The target is a bacterial CBS domain-containing protein.

Target sequence: MTTRARDVMTPDPACCSHNATVDEVAKMMVQNNCGEIPVIDAQDRVIGVVTDRDIVCRVVAEGKNPTGHTIEGCMTQPVVTVPVDAPLDEVVSAMERHQIRRVPVVDESGCCTGIISQADVARKGPEHEVAERVREVSRDSGRSRSGIF

Starting minibinder sequence: SSLAELFMLILQLFAMFGKKVPEMSAQEKKIFLEKVDKLRKAGPDNEEVLEFFNNEYIKKFIEEVKANQ

Co-folded model of the target and the binder:
Amino acid sequence: MTTRARDVMTPDPACCSHNATVDEVAKMMVQNNCGEIPVIDAQDRVIGVVTDRDIVCRVVAEGKNPTGHTIEGCMTQPVVTVPVDAPLDEVVSAMERHQIRRVPVVDESGCCTGIISQADVARKGPEHEVAERVREVSRDSGRSRSGIF
Amino acid sequence: SSLAELFMLILQLFAMFGKKVPEMSAQEKKIFLEKVDKLRKAGPDNEEVLEFFNNEYIKKFIEEVKANQ
């Protein structure tokens, strides 16, 4: 029946401690070719997120040295997360309600197992499947001519 | 790909800001200034690049590296 968070997520995202410095997180983003890092506590639970844009804008706008500061001043809190088994419509609702474009996916222990972007939803979610059906119907002038309908 | 290249350059520069200028080697100073020039040329109209070069800490750091080259 239901597309779930695990079905559309990017699995095993790199995560960092809230004590990580901006330069360390920047290195992680470079190494992992990603623009968002979930922030975890000592028990590996997700407590926030930090994006490449957050680092650039908050460090640049505030005149900060990237290595002299932790990502704590850059990260987004409170974090919205979803469980791995969450139906995708609940993921989309959370994104809309909280006005976020990305949401960490967590297991039963609260540990990060994936991340979902709006692009992931568009490519793999019901909206993608609906768009494909609309495209097929729009081709029906050809199908009507061929008599398949 | 162009936007990803700009962010990569900015992140690589951020990785280098951890040292005080007297602690940087001659090679590090040269590489730093080469990346600065590359970023300026690659994204002259990009908002994040413009904010990078308007940052007072970053401007001071760049000028200090040039002065100690």

All structures and effects on binding here are a prediction model's best guesses, not measurements.

Q: Binder Y57, in helix 4, rests against target N65. Where does the Y57L mutant stand in predicted binding relative to the starting design?

A: Behind it, so the start remains the template, the best design so far on which each mutant is built. The mutant cannot be placed reliably on the target. Leucine may be a poor substitute for a flat ring against this target loop.

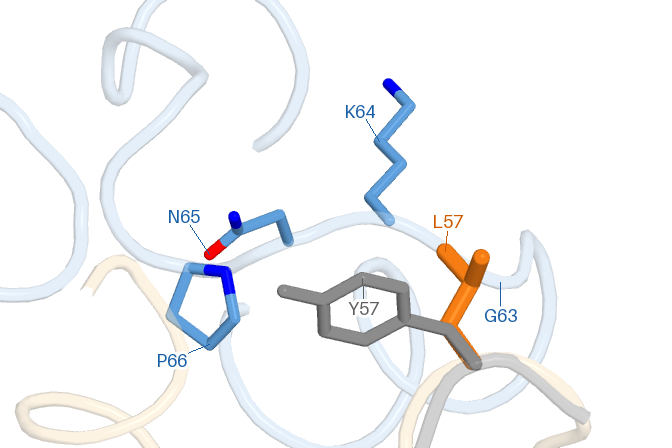
Y57L is overlaid on the template's pose, with the old side chain gray, the new one orange, and target G63, K64, N65 and P66 blue. Dashes in these pictures mark polar contacts in a single prediction; the text goes by what most predictions agree on, which may be fewer bonds.

Q: Binder I58, also in helix 4, just grazes target V60. Is I58Y predicted to bind better than the template, worse, or the same?

A: Worse. Its contacts are uncertain, but a larger, hydroxyl-tipped ring may not fit where the compact isoleucine sits.

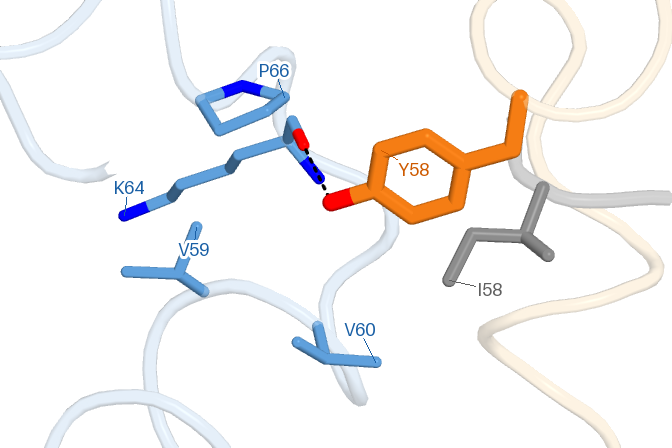
I58Y is shown with target V59, V60, K64 and P66.

Q: Y57G removes the binder side chain that meets target N65. What's the verdict?

A: Unfavourable, with weaker predicted binding and no dependable pose. Glycine offers nothing in place of the ring and may also loosen helix 4.

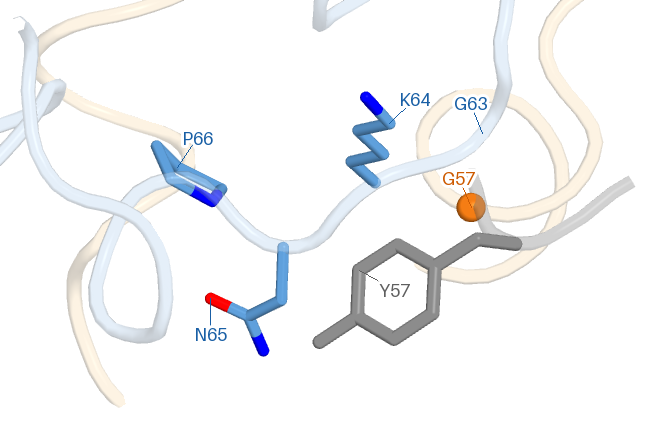
Y57G appears beside target G63, K64, N65 and P66.

Q: Binder F14, in helix 1, sits among target V22, I55, V59, V60 and P66. Can I order F14Y without worrying about losing binding?

A: No, binding is predicted to drop. The mutant's placement is unresolved, but tyrosine adds only a hydroxyl, which is probably costly to bury among these nonpolar side chains.

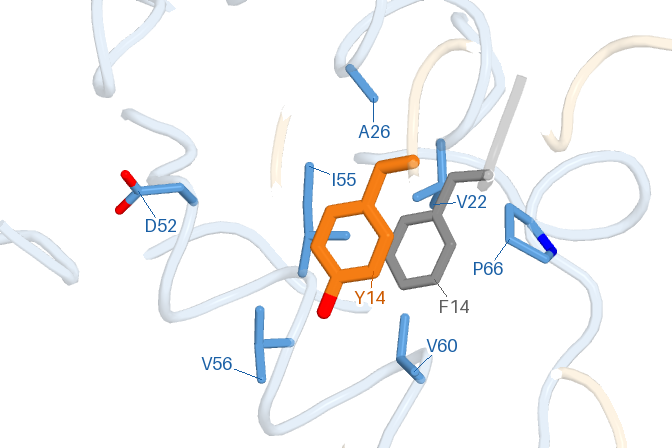
F14Y is shown among target V22, A26, D52, I55, V56, V60 and P66.

Q: F14R exchanges the same binder ring, in its hydrophobic pocket, for arginine. Is this an improvement over the template?

A: No, it's a predicted step backward, with no trustworthy bound structure. A charged group would presumably have to shed water here with little compensation.

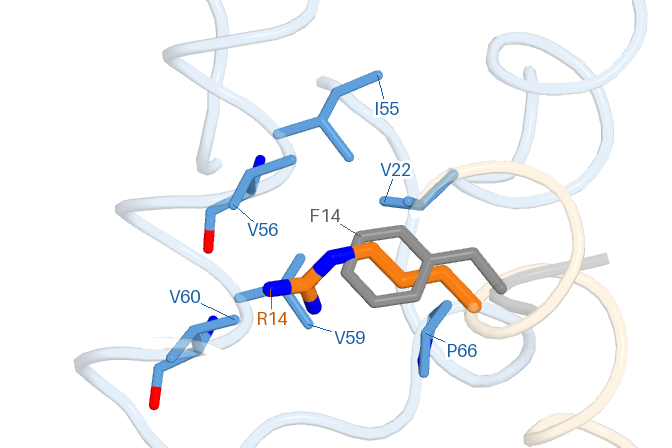
F14R is overlaid on the template's pose near target V22, I55, V56, V59, V60 and P66.

Q: N55, in a binder loop, lightly brushes target V59, V60, G63 and K64. Imagine a mutant that differs from the template only by N55I. How would its affinity compare?

A: Lower predicted affinity than the template. No firm contacts can be assigned. Asparagine can form side-chain hydrogen bonds and adopt turn shapes that isoleucine resists, and either could matter here.

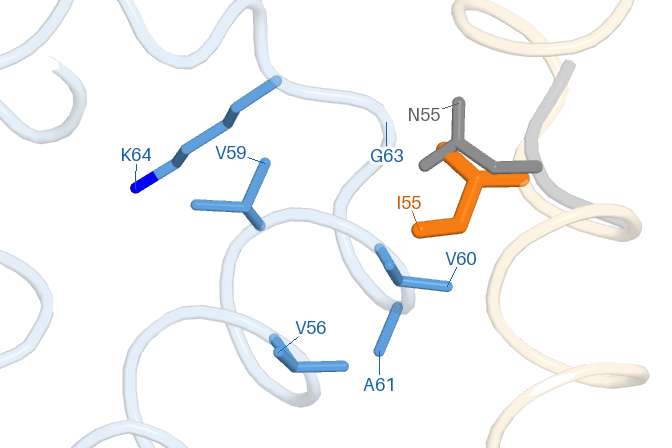
N55I is laid onto the template's pose beside target V59, V60, G63 and K64.

Q: Binder F52, in helix 3, makes only glancing contact with target V60. Where does F52N stand relative to the template?

A: Behind it in predicted binding, and its position on the target is unclear. So faint a contact hardly explains the loss, although the ring may help hold the binder's own helices together.

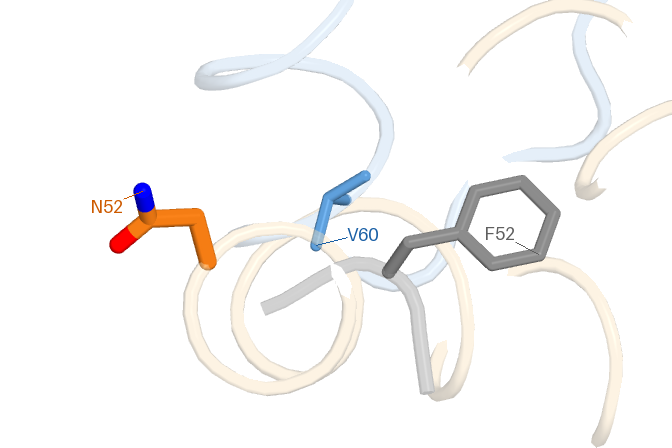
F52N is overlaid on the template's pose next to target V60.

Q: Y57D puts a carboxylate where the binder's tyrosine lies against target N65. Is predicted binding better, worse, or the same?

A: Worse, again without a reliable pose. Leucine, glycine and aspartate all fall short here, which suggests that losing the ring matters more than any one substitute's chemistry.

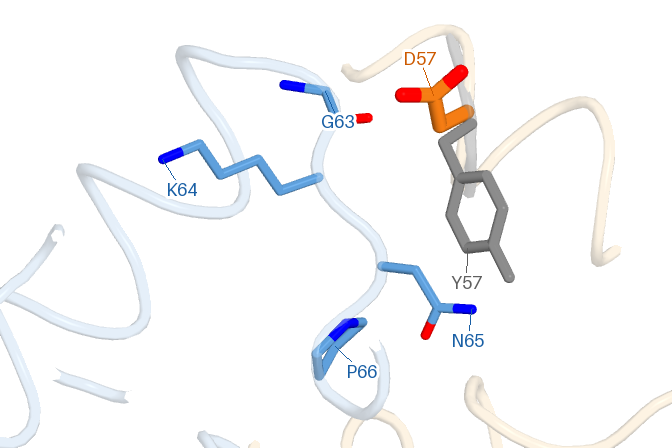
Y57D is laid onto the template's pose alongside target G63, K64, N65 and P66.

Q: Binder F7, in helix 1, scarcely reaches target D52 and R53. What's the verdict on F7R?

A: Favourable: predicted binding improves greatly, and this mutant becomes the template. R7 settles against both target residues. A long, flexible, charged side chain probably suits this polar patch better than a phenyl ring does, and attraction to D52 may outweigh the nearby positive charge of R53.

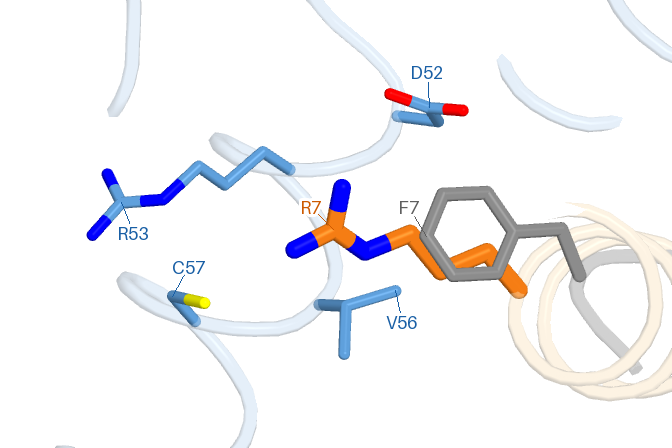
F7R is shown with target D52, R53, V56 and C57.

Q: Binder E51, in helix 3, leans on target A61. Can I order E51R without worrying about losing binding?

A: Yes, binding is expected to hold steady, though with no gain the template keeps E51. Arginine meets A61 too, so this contact seems indifferent to the sign of the charge.

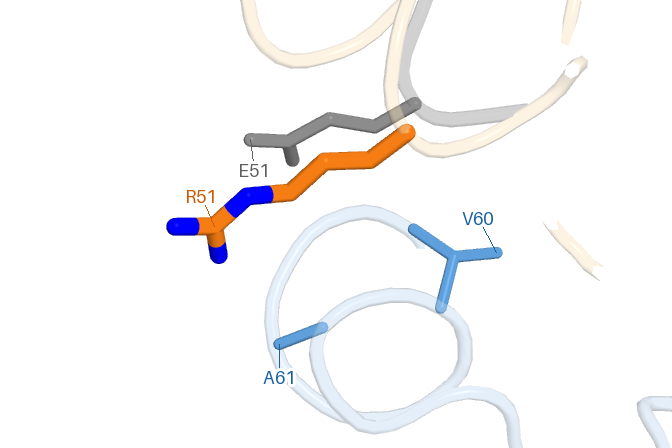
E51R appears next to target V60 and A61.

Q: Binder G18, in helix 1, lies just within reach of target D23. Is G18Y an improvement over the template?

A: No, it's a large step backward in predicted binding. The mutant finds no convincing pose. Glycine probably lets helix 1 approach the target closely, leaving no room for a bulky ring.

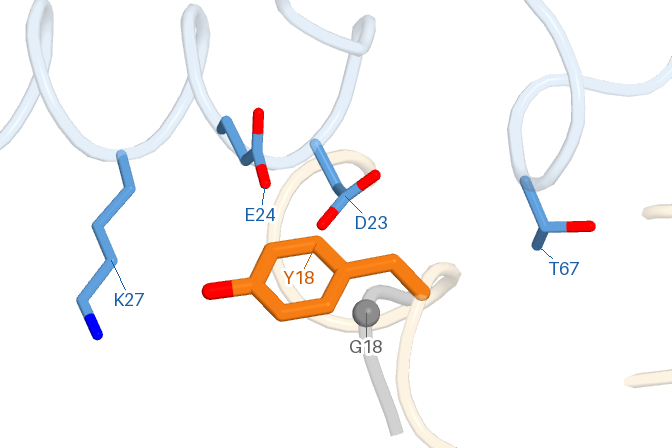
G18Y is overlaid on the template's pose near target D23, E24, K27 and T67.

Q: Binder F17, in helix 1, covers target P66 and T67. Imagine a mutant that differs only by F17M. How would its affinity compare?

A: Higher predicted affinity, so F17M joins F7R in the template. M17 keeps only the P66 contact. Meanwhile binder F14 gains target V59 and loses V22, and binder E51 gains target V60. Flexible methionine may let the surrounding interface settle more comfortably.

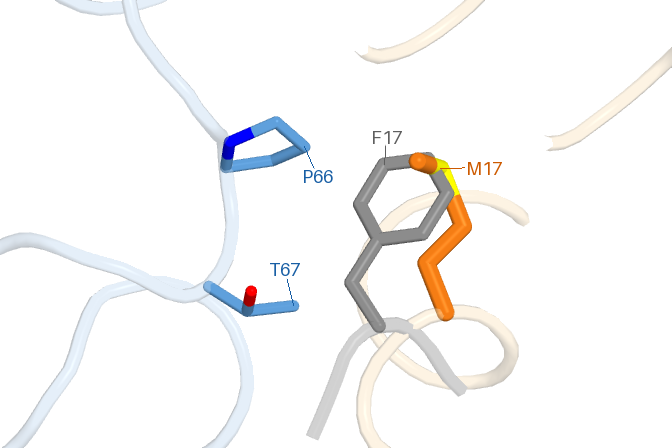
F17M is shown against target P66 and T67.

Q: Binder E56, in helix 4, has no consistent contact with the target. Where does E56P stand relative to the template?

A: Level with it in predicted binding, and it is not carried forward. P56 skims target G63, and binder F14 regains target V22. Proline is probably tolerated because this is the start of the helix, where its missing backbone NH costs little.

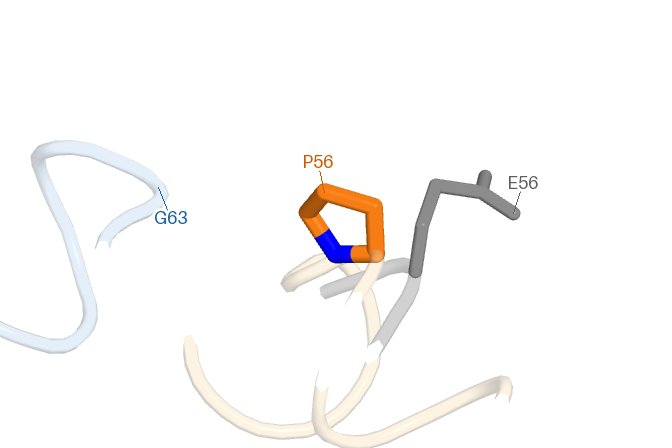
E56P appears beside target G63.

Q: Binder Q12, in helix 1, lies against target V30. Is Q12E predicted to bind better, worse, or the same?

A: The same, and the template keeps Q12. E12 still meets V30, while binder F14 loses target V59. Glutamate and glutamine are nearly alike in shape, which seems to count for more than charge here.

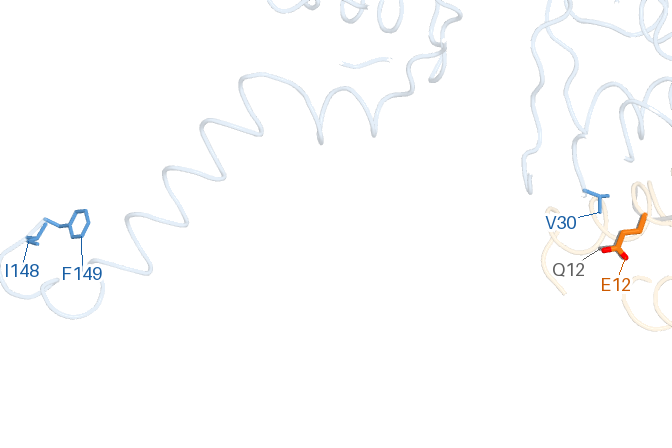
Q12E is shown with target V30, I148 and F149.

Q: In the current template, binder F14 contacts target I55, V59, V60 and P66. What's the verdict on F14I?

A: Favourable: predicted binding improves, and the replacement enters the template. I14 keeps target P66 but trades the others for V22, D23 and A26. Binder R7 gains a salt bridge to target D52, binder M8 and M17 reach target N33 and T67 respectively, and binder E51 loses target V60. Unlike tyrosine or arginine, isoleucine is compact and wholly nonpolar, which may let helix 1 seat better along its length.

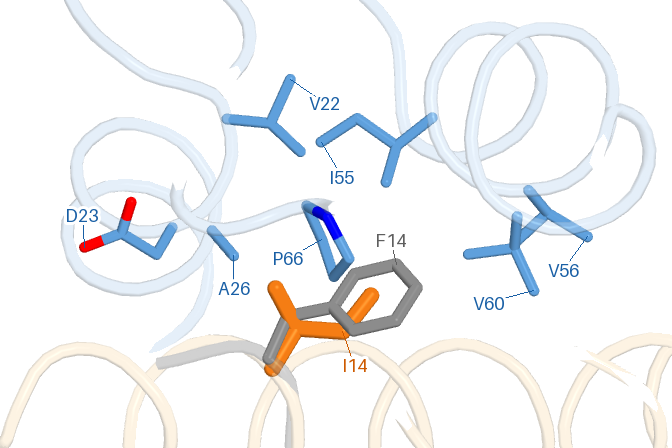
F14I is shown among target V22, D23, A26, I55, V56, V60 and P66.

Q: Binder L11, in helix 1, nestles against target A26, M29, D52 and I55. Can I order L11S without worrying about losing binding?

A: Yes, predicted binding holds steady, although the template retains L11. S11 only brushes target A26, M29, V30 and D52, and binder F52 and N55 lose their packing against target V60 and G63 respectively. The contacts do not explain why these losses cost so little.

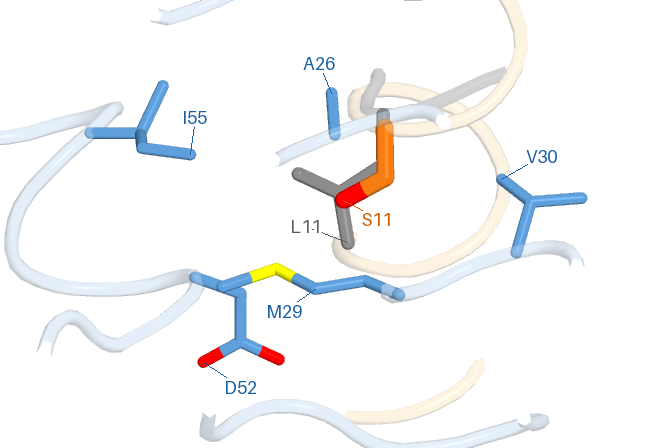
L11S appears with target A26, M29, V30, D52 and I55.

Q: Binder Y57 now lies along target G63, K64 and N65. Is Y57H an improvement over the template?

A: No, predicted binding is on par, and Y57 stays. H57 keeps K64 and N65 but not G63, and binder M17 loses target T67. Histidine may preserve a flat aromatic face that leucine, glycine and aspartate lack, though those were tried on an earlier, perhaps less forgiving template.

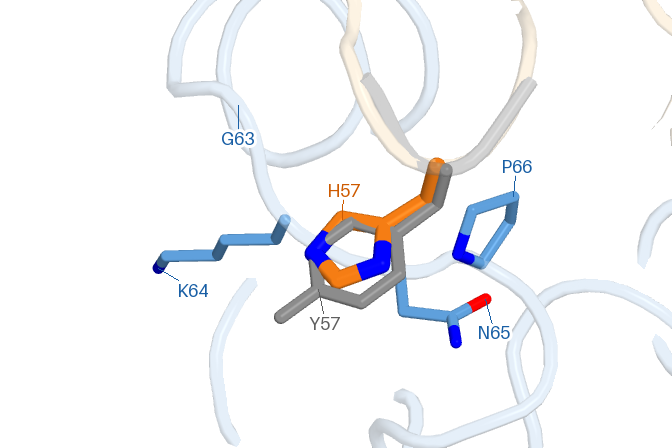
Y57H is shown beside target G63, K64, N65 and P66.

The best design overall carries F7R, F17M and F14I. It is predicted to bind far better than the start, and its interface is modelled with confidence.

Final sequence: SSLAELRMLILQLIAMMGKKVPEMSAQEKKIFLEKVDKLRKAGPDNEEVLEFFNNEYIKKFIEEVKANQ

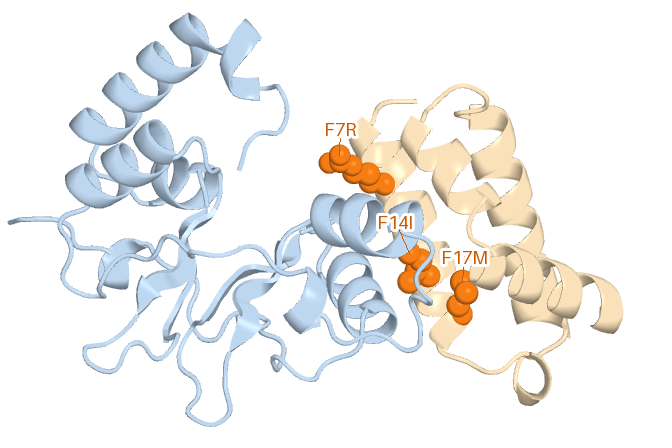
The final complex is shown with the target pale blue, the binder pale orange, and the side chains that differ from the start as orange spheres.

The predictions favour a binder whose helix 1 lays medium-sized nonpolar side chains on the target's hydrophobic surface and meets its charged patch with a charge. That means arginine at binder position 7 for target D52, a compact hydrophobic residue such as isoleucine at 14 for target V22, A26 and P66, and flexible methionine at 17 for target P66 and T67. Each is preferred to phenylalanine, so more bulk does not guarantee better predicted binding.

A second group of binder residues holds the target from V60 through P66. Here the predictions favour keeping hydrophobic F52 and I58 against target V60, and an aromatic ring, tyrosine or histidine, at binder position 57. They also favour binder N55, which in the final model hydrogen-bonds to the backbone of target V60 and K64. The binder replacements L11S, Q12E, E51R and E56P each appear tolerated singly, with no gain.

On the binder, the predictions argue against a hydroxyl-bearing ring or a positive charge at 14, losing the ring at 52 or 57, isoleucine at 55 and tyrosine at 58. They argue most strongly against a bulky ring in place of G18.